# Design review: a minibinder against methylglyoxal synthase

The binder covers a mostly helical patch of methylglyoxal synthase. Two target helices form a floor of glycine, alanine and leucine, bordered by polar and charged side chains and by a loop carrying a proline and a tryptophan. The 87-residue minibinder lays its second and third helices across this surface.

Target sequence: MPPKPRIALIAHDHKKDDIVAFAARHRAFLSQCELLATGTTGGRLIDEVGLDVTRMLSGPWGGDLQIGAQLAEGRVSAVVFLRDPMTPQPHEPDINALVRACDVHNVPCATNVASAELLLAGLARENGAAQAG

Starting binder sequence: SNSLYGGGRLYRIWERYKRRILREVRRRDLDGEEVVELLSEAFIEFFEELRREYDDEDEFGRDKSLVINRIFDDIPEIIREWRRRRQ

This is the structural model for those sequences.
Amino acid sequence: MPPKPRIALIAHDHKKDDIVAFAARHRAFLSQCELLATGTTGGRLIDEVGLDVTRMLSGPWGGDLQIGAQLAEGRVSAVVFLRDPMTPQPHEPDINALVRACDVHNVPCATNVASAELLLAGLARENGAAQAG
Amino acid sequence: SNSLYGGGRLYRIWERYKRRILREVRRRDLDGEEVVELLSEAFIEFFEELRREYDDEDEFGRDKSLVINRIFDDIPEIIREWRRRRQ
């Protein structure tokens, strides 16, 4: 049996409501996946959506680096990182670094809800095709 | 240059952890779960040590952001070394 898709879910503070709502809309598919999330986001996904999520450290304490290690090892199927484009950004290296890691390892990365919707639809279609074959 | 103090302090601290990680992947027969855990533990220890070097949270936050980019650049090198060891 092919392994479950592993999906990392990350959001900036004022995008956490958005990622929780997104996860709720896709609960059926996400329940079939291995889920990683940064600590605060992971907590809300567990409590508010009822998903089984492996919680990394919070983003400020290295949770994104933990996801980076899993990306480089080859275990991650996709990343959803909902960032706030309106936040002042004198130092945006965390966002750029994780996105660049996804590029280096050829892992799909969605940084907004519209992209995340398309990404999950594609993963769900591929997962359904593999199960049907 | 990177920071007011020339990033050397930040990168020297990280280089010590990087050298330790590389030594471990060369010396041990780690599987994929073990190498990810080794990295995760090192990140925790590194940020705890880095935080102790700062009295000012804003300065810590800025410097942390800078070194995170370097760590992300180093992770593929570490994984390549780990994979080479398994051959």
């Amino acid at each position: 049996m092919p392994p479950k898709p592993r999906i990392a879910l990350i959001a900036h503070d004022h995008k956490k409501d958005d990622i929780v709502a997104f996860a709720a809309r896709h609960r059926a598919f996400l329940s079939q996946c291995e889920l990683l999330a940064t600590g605060t986001t992971g907590g809300r996904l567990i409590d508010e959506v009822g998903l089984d999520v492996t919680r990394m450290l919070s983003g400020p304490w290295g949770g994104d680096l933990q996801i980076g290690a899993q990306l480089a090892e080859g275990r991650v199927s996709a990343v959803v990182f909902l960032r706030d484009p309106m936040t002042p950004q004198p130092h945006e290296p965390d966002i750029n670094a994780l996105v660049r890691a996804c590029d280096v390892h050829n892992v799909p990365c969605a940084t907004n809800v519209a992209s995340a919707e398309l990404l999950l639809a594609g993963l769900a279609r591929e997962n359904g095709a593999a199960q049907a074959g | 240059s990177n920071s007011l103090y020339g990033g050397g302090r930040l990168y020297r601290i990280w280089e010590r952890y990087k050298r330790r990680i590389l030594r471990e992947v060369r010396r041990r027969d780690l599987d994929g779960e073990e190498v990810v855990e080794l990295l995760s533990e090192a990140f925790i220890e590194f940020f705890e040590e880095l935080r102790r070097e700062y009295d000012d949270e804003d300065e810590f936050g800025r410097d942390k952001s800078l070194v995170i980019n370097r760590i992300f650049d180093d992770i593929p090198e570490i994984i390549r070394e780990w994979r080479r060891r398994r051959q």

All structures and binding outcomes described here are computed by a model, and none is measured. Each design makes one mutation in the running best, which at first is the starting binder.

## Helix 2 opposite the target's Gln66

S40E ranks worse than the starting binder and is dropped. The binder's Ser40 lies against the target's Gln66 and hydrogen-bonds to it, whereas with glutamate the model cannot place the binder reliably. A long, charged side chain may be a poor substitute for a small hydroxyl where two helices come close.

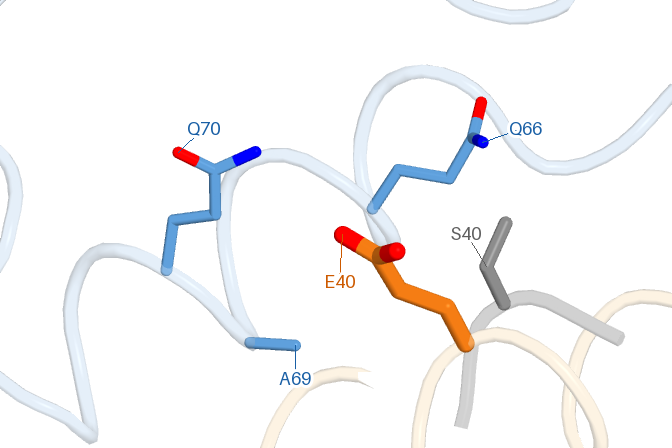
S40E beside the target's Gln66, Ala69 and Gln70, with the old side chain in gray, the new one in orange and target residues in blue. In every panel, a dashed line is a polar contact in that particular model; only those that persist from model to model count as bonds in the text.

## Helix 3 across the floor and the adjoining loop

With F72L, predicted binding is weaker. The binder's Phe72 spans both target helices, touching Asp64, Leu65 and Gly68 on one and Ala97, Leu98 and Ala101 on the other. The leucine variant yields no trustworthy complex. Glycine and alanine leave room for a broad ring, and leucine probably fills too little of it.

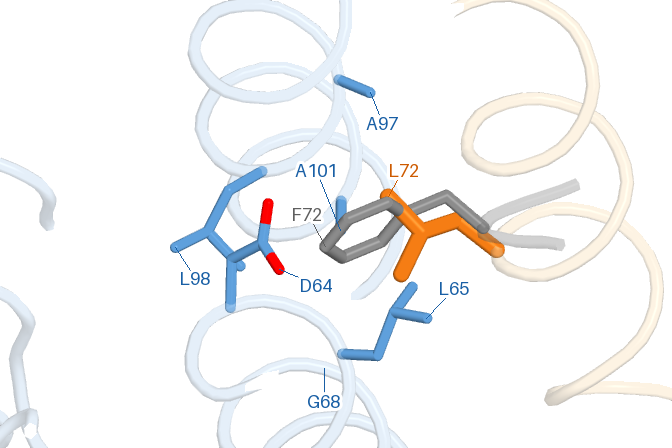
F72L among the target's Asp64, Leu65, Gly68, Ala97, Leu98 and Ala101.

F72I makes the design less likely to bind, by the model. The ring's contacts with both helices give way to an uncertain binding mode. Isoleucine is as large as leucine but branches nearer the backbone, so rearranging the same bulk does not appear to replace phenylalanine.

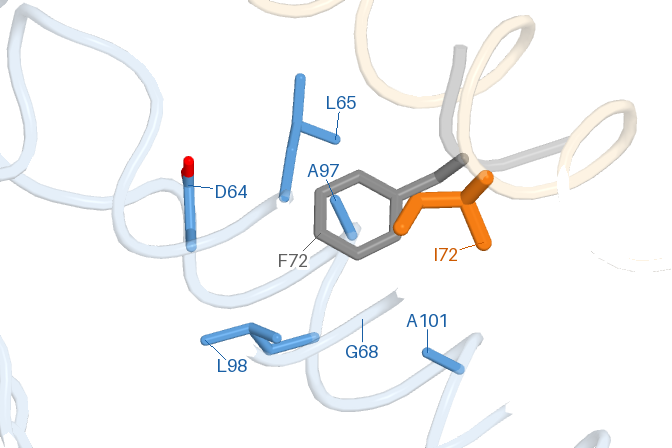
F72I, with the target's Leu65, Gly68, Ala97 and Leu98 around it.

K64R leaves the ranking about where it is, so lysine stays. The binder's Lys64 rests against the target's Pro60 and hydrogen-bonds to its backbone. Arginine does the same and also bonds to the backbone of Gly59. That extra bond brings no evident benefit, perhaps because water competes well for exposed backbone groups.

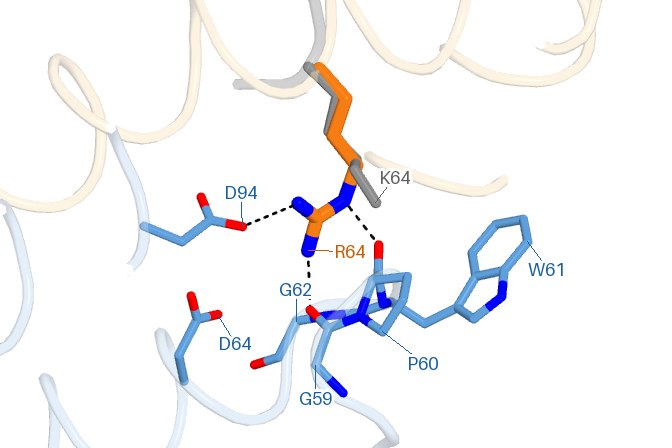
K64R next to the target loop from Gly59 to Gly62.

Computed binding goes down with F72V. The mutation removes the ring that reaches from the target's Leu65 to Leu98, and the model finds no convincing placement for the resulting binder. Valine is smaller still than leucine or isoleucine, and together these variants suggest that the site needs size or flatness as well as hydrophobicity. Phe72 is retained.

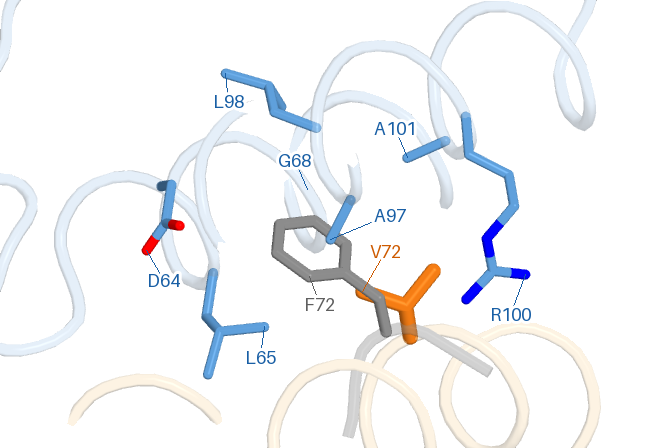
F72V facing the target's Leu65, Gly68, Ala97, Leu98 and Ala101.

## Helix 3 opposite the target's Ala72

I79M ranks about level with the running best and is not carried forward. The binder's Ile79 touches the target's Ala72, and methionine keeps that contact while extending to Glu73. Meanwhile the binder's Pro76 loses touch with the target's His105, so the gain and loss may offset each other.

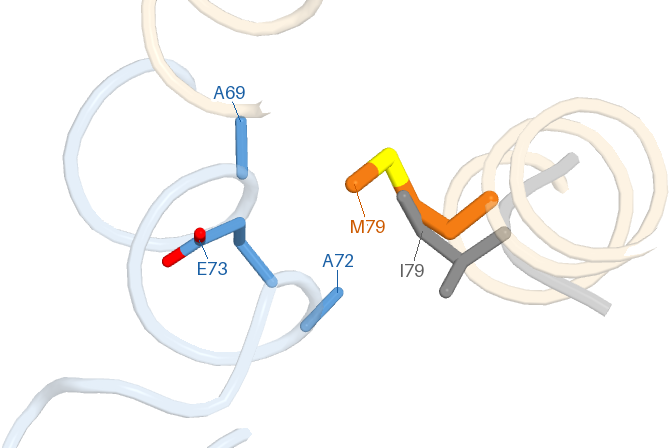
I79M near the target's Ala69, Ala72 and Glu73.

For I79T, predicted binding is weaker, and isoleucine stays. There is no dependable structure to show what becomes of the contact with the target's Ala72. Since methionine is tolerated and the shorter, more polar threonine is not, this position seems to need enough nonpolar reach to cover the alanine's methyl group.

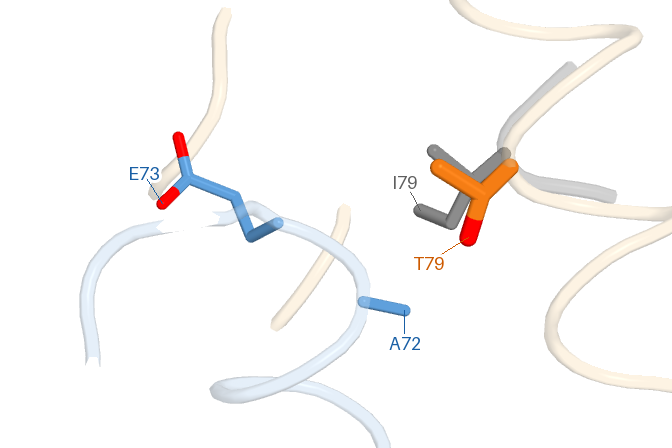
I79T beside the target's Ala72 and Glu73.

## Along helix 2

F47L has little effect on computed binding and is not adopted. The binder's Phe47 meets the target's Trp61, Gly62 and Leu65, while leucine reaches only Trp61. Elsewhere, the binder's Glu33 gains a salt bridge to the target's Arg75, and the binder's Ile68 parts from the target's Asp94. The salt bridge may compensate for lost packing, or this ring may simply matter less than that of Phe72.

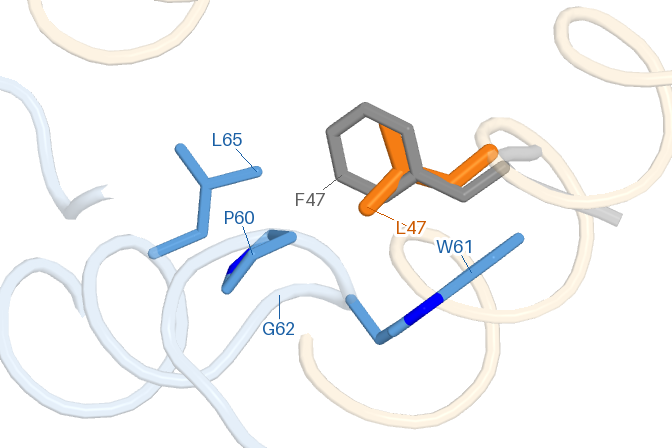
F47L against the target's Pro60, Trp61, Gly62 and Leu65.

The G32N design ranks worse and is set aside. The binder's Gly32 only grazes the target's Glu73 and Arg75, yet with asparagine the model is unsure how the chains meet. Such faint contacts do not explain the result, although glycine may permit a close approach or backbone shape that asparagine disturbs.

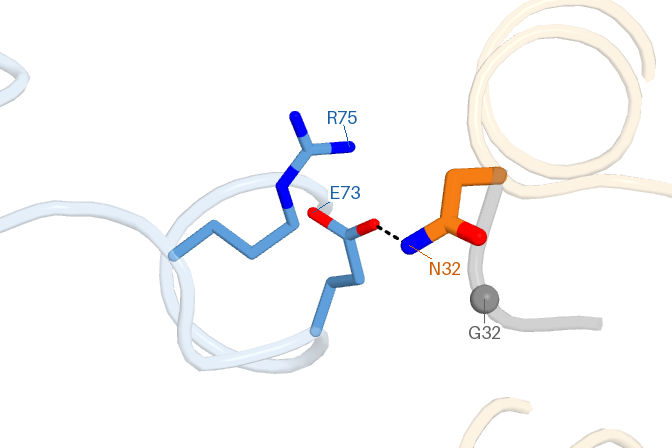
G32N near the target's Glu73 and Arg75.

## Helix 3 at the rim and over the floor

After S65R, predicted binding is essentially unchanged, and serine stays. The binder's Ser65 touches the target's Pro93, whereas arginine stretches to Pro90, lying against it and hydrogen-bonding to its backbone. The binder's Ile68 also loses its contact with the target's Asp94. This looks like an even exchange at the rim.

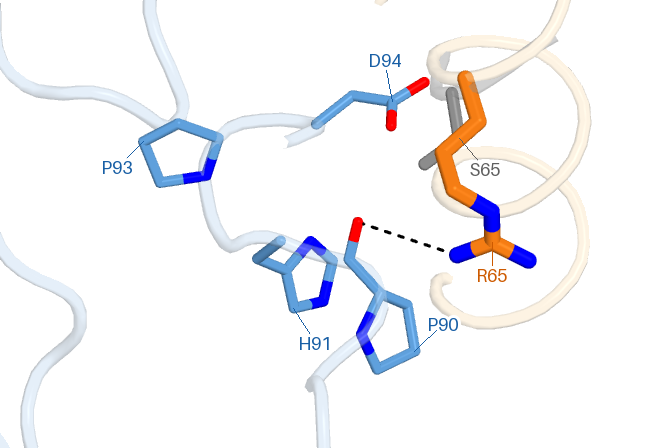
S65R alongside the target's Pro90, His91, Pro93 and Asp94.

I75F lowers computed binding and is dropped. The binder's Ile75 sits over the target's Gly68 and Ala69, and the phenylalanine version has no well-defined docking. Those small target residues let the binder helix come close, so a ring probably lacks room here, even though one fits a turn away at position 72.

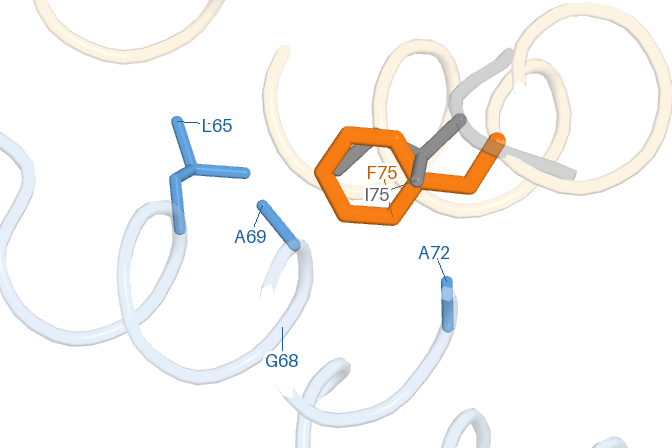
I75F over the target's Leu65, Gly68, Ala69 and Ala72.

S65V is about as likely to bind as the running best, by the model, so the starting binder remains in place. Valine trades serine's contact with the target's Pro93 for one with Asp94. That aspartate also gains a hydrogen bond from the binder's Asn69 and loses contact with the binder's Ile68. With serine, arginine and valine ranking alike, position 65 appears permissive.

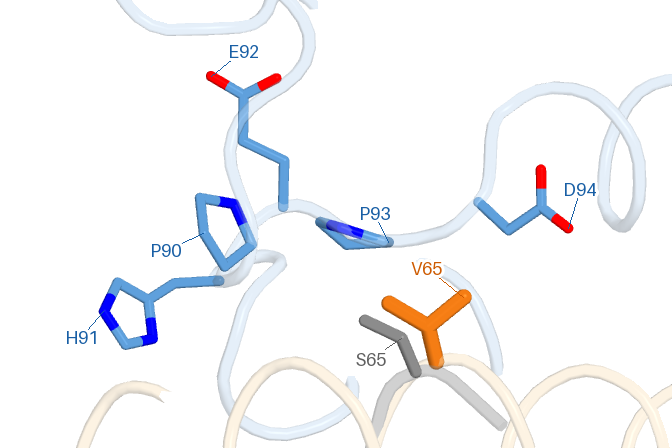
S65V beside the target segment from Pro90 to Asp94.

## The target loop around Trp61 and Leu57

F60M ranks far better and becomes the running best. The binder's Phe60, in helix 3, has no consistent contact with the target, but methionine settles against the target's Trp61. The binder's Glu57 and Lys64 now touch that tryptophan too. A flexible, sulfur-containing chain can mold itself to an indole ring, and it plausibly lets neighboring residues close in where the rigid phenylalanine does not.

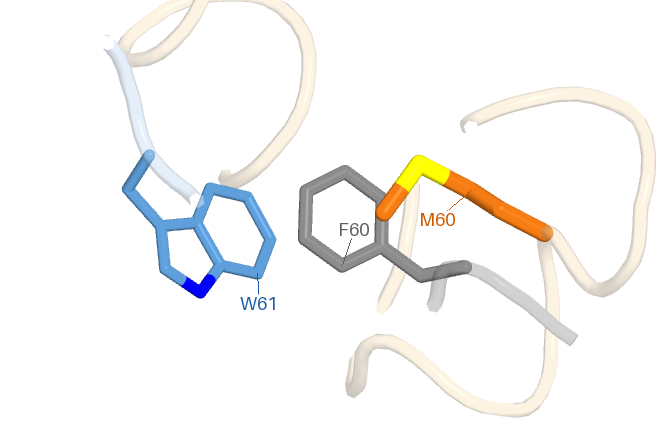
F60M next to the target's Trp61.

Adding R51E to the F60M design weakens predicted binding, so arginine is kept. Both arginine and glutamate at this helix 2 position touch the target's Trp61, so the contacts alone do not account for the difference. One possibility is that a positive side chain suits the electron-rich indole better than a negative one. Another is that the added charge is unwelcome among the binder's nearby acidic residues.

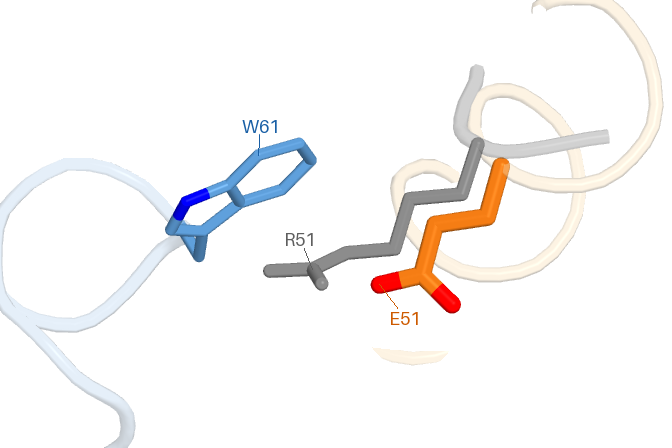
R51E beside the target's Trp61.

With I44V, computed binding goes up, and the running best now carries both F60M and I44V. In helix 2, valine touches the target's Leu57 just as isoleucine does, and the new contacts arise in helix 3. The binder's Lys64 forms a salt bridge with the target's Asp94, while its Ile68 and Asn69 reach the target's Ala97 and Arg100, respectively. In exchange, Lys64 leaves the target's Trp61, and the binder's Trp82 leaves the target's Glu73. Trimming one carbon may let the whole binder seat a little differently.

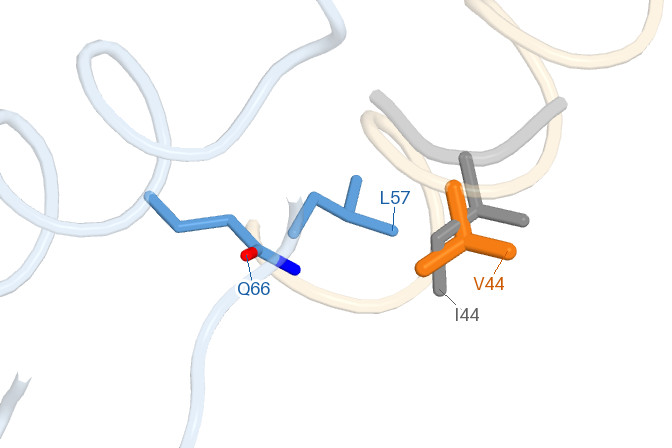
I44V with the target's Leu57 and Gln66.

## Helix 2 between the target's Gln66 and Gln70

S40E, now made alongside F60M and I44V, ranks worse and is not kept. In the running best, the binder's Ser40 hydrogen-bonds to the target's Gln66 through both backbone and side chain. Glutamate still touches Gln66 but gives up those bonds for one to Gln70. The mutation is unfavorable in both backgrounds, which suggests that serine's short-range bonding suits this spot better than glutamate's longer reach.

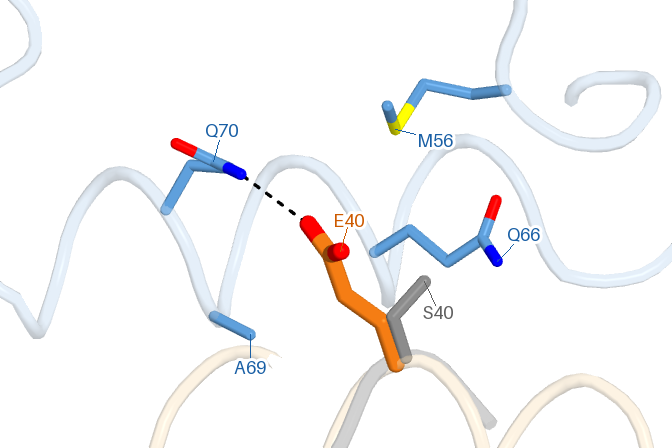
S40E among the target's Met56, Gln66, Ala69 and Gln70.

## The whole interface

The best design overall combines F60M and I44V. It ranks far better than the starting binder, and the model is confident in its interface.

Final binder sequence: SNSLYGGGRLYRIWERYKRRILREVRRRDLDGEEVVELLSEAFVEFFEELRREYDDEDEMGRDKSLVINRIFDDIPEIIREWRRRRQ

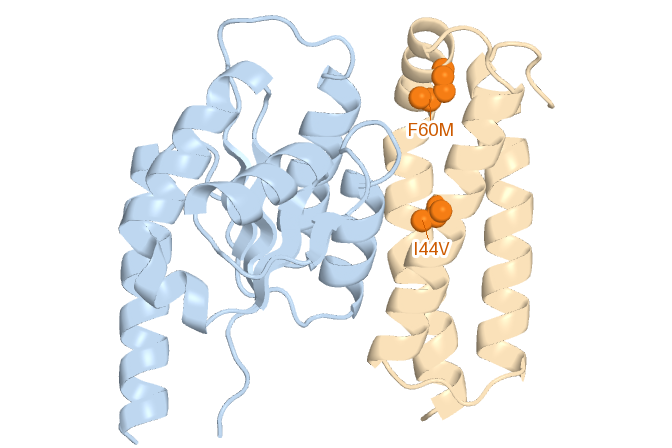
The final complex, with the target in pale blue, the binder in pale orange and the side chains changed by F60M and I44V as orange spheres.

The predictions favor a hydrophobic core matched in size to the target's floor. Binder position 72 prefers phenylalanine to leucine, isoleucine or valine. Position 75 prefers isoleucine to the bulkier phenylalanine, and position 79 wants nonpolar reach, accepting isoleucine or methionine but not threonine. The binder's Phe43, Ile68 and Ile71 also surround the target's Leu65, and its Asp73 pairs with the target's Arg100, though no mutation tests these residues.

The predicted gains come from positions facing the target loop: a flexible methionine at binder position 60 against Trp61, and a compact valine at position 44 against Leu57. The model also favors keeping the binder's Arg51, Ser40 and Gly32, and avoiding glutamate at 51 or 40 and asparagine at 32. Binder positions 47, 64 and 65 tolerate the substitutions tried, but the extra hydrogen bonds that come with changes at 64 and 65 do not strengthen predicted binding.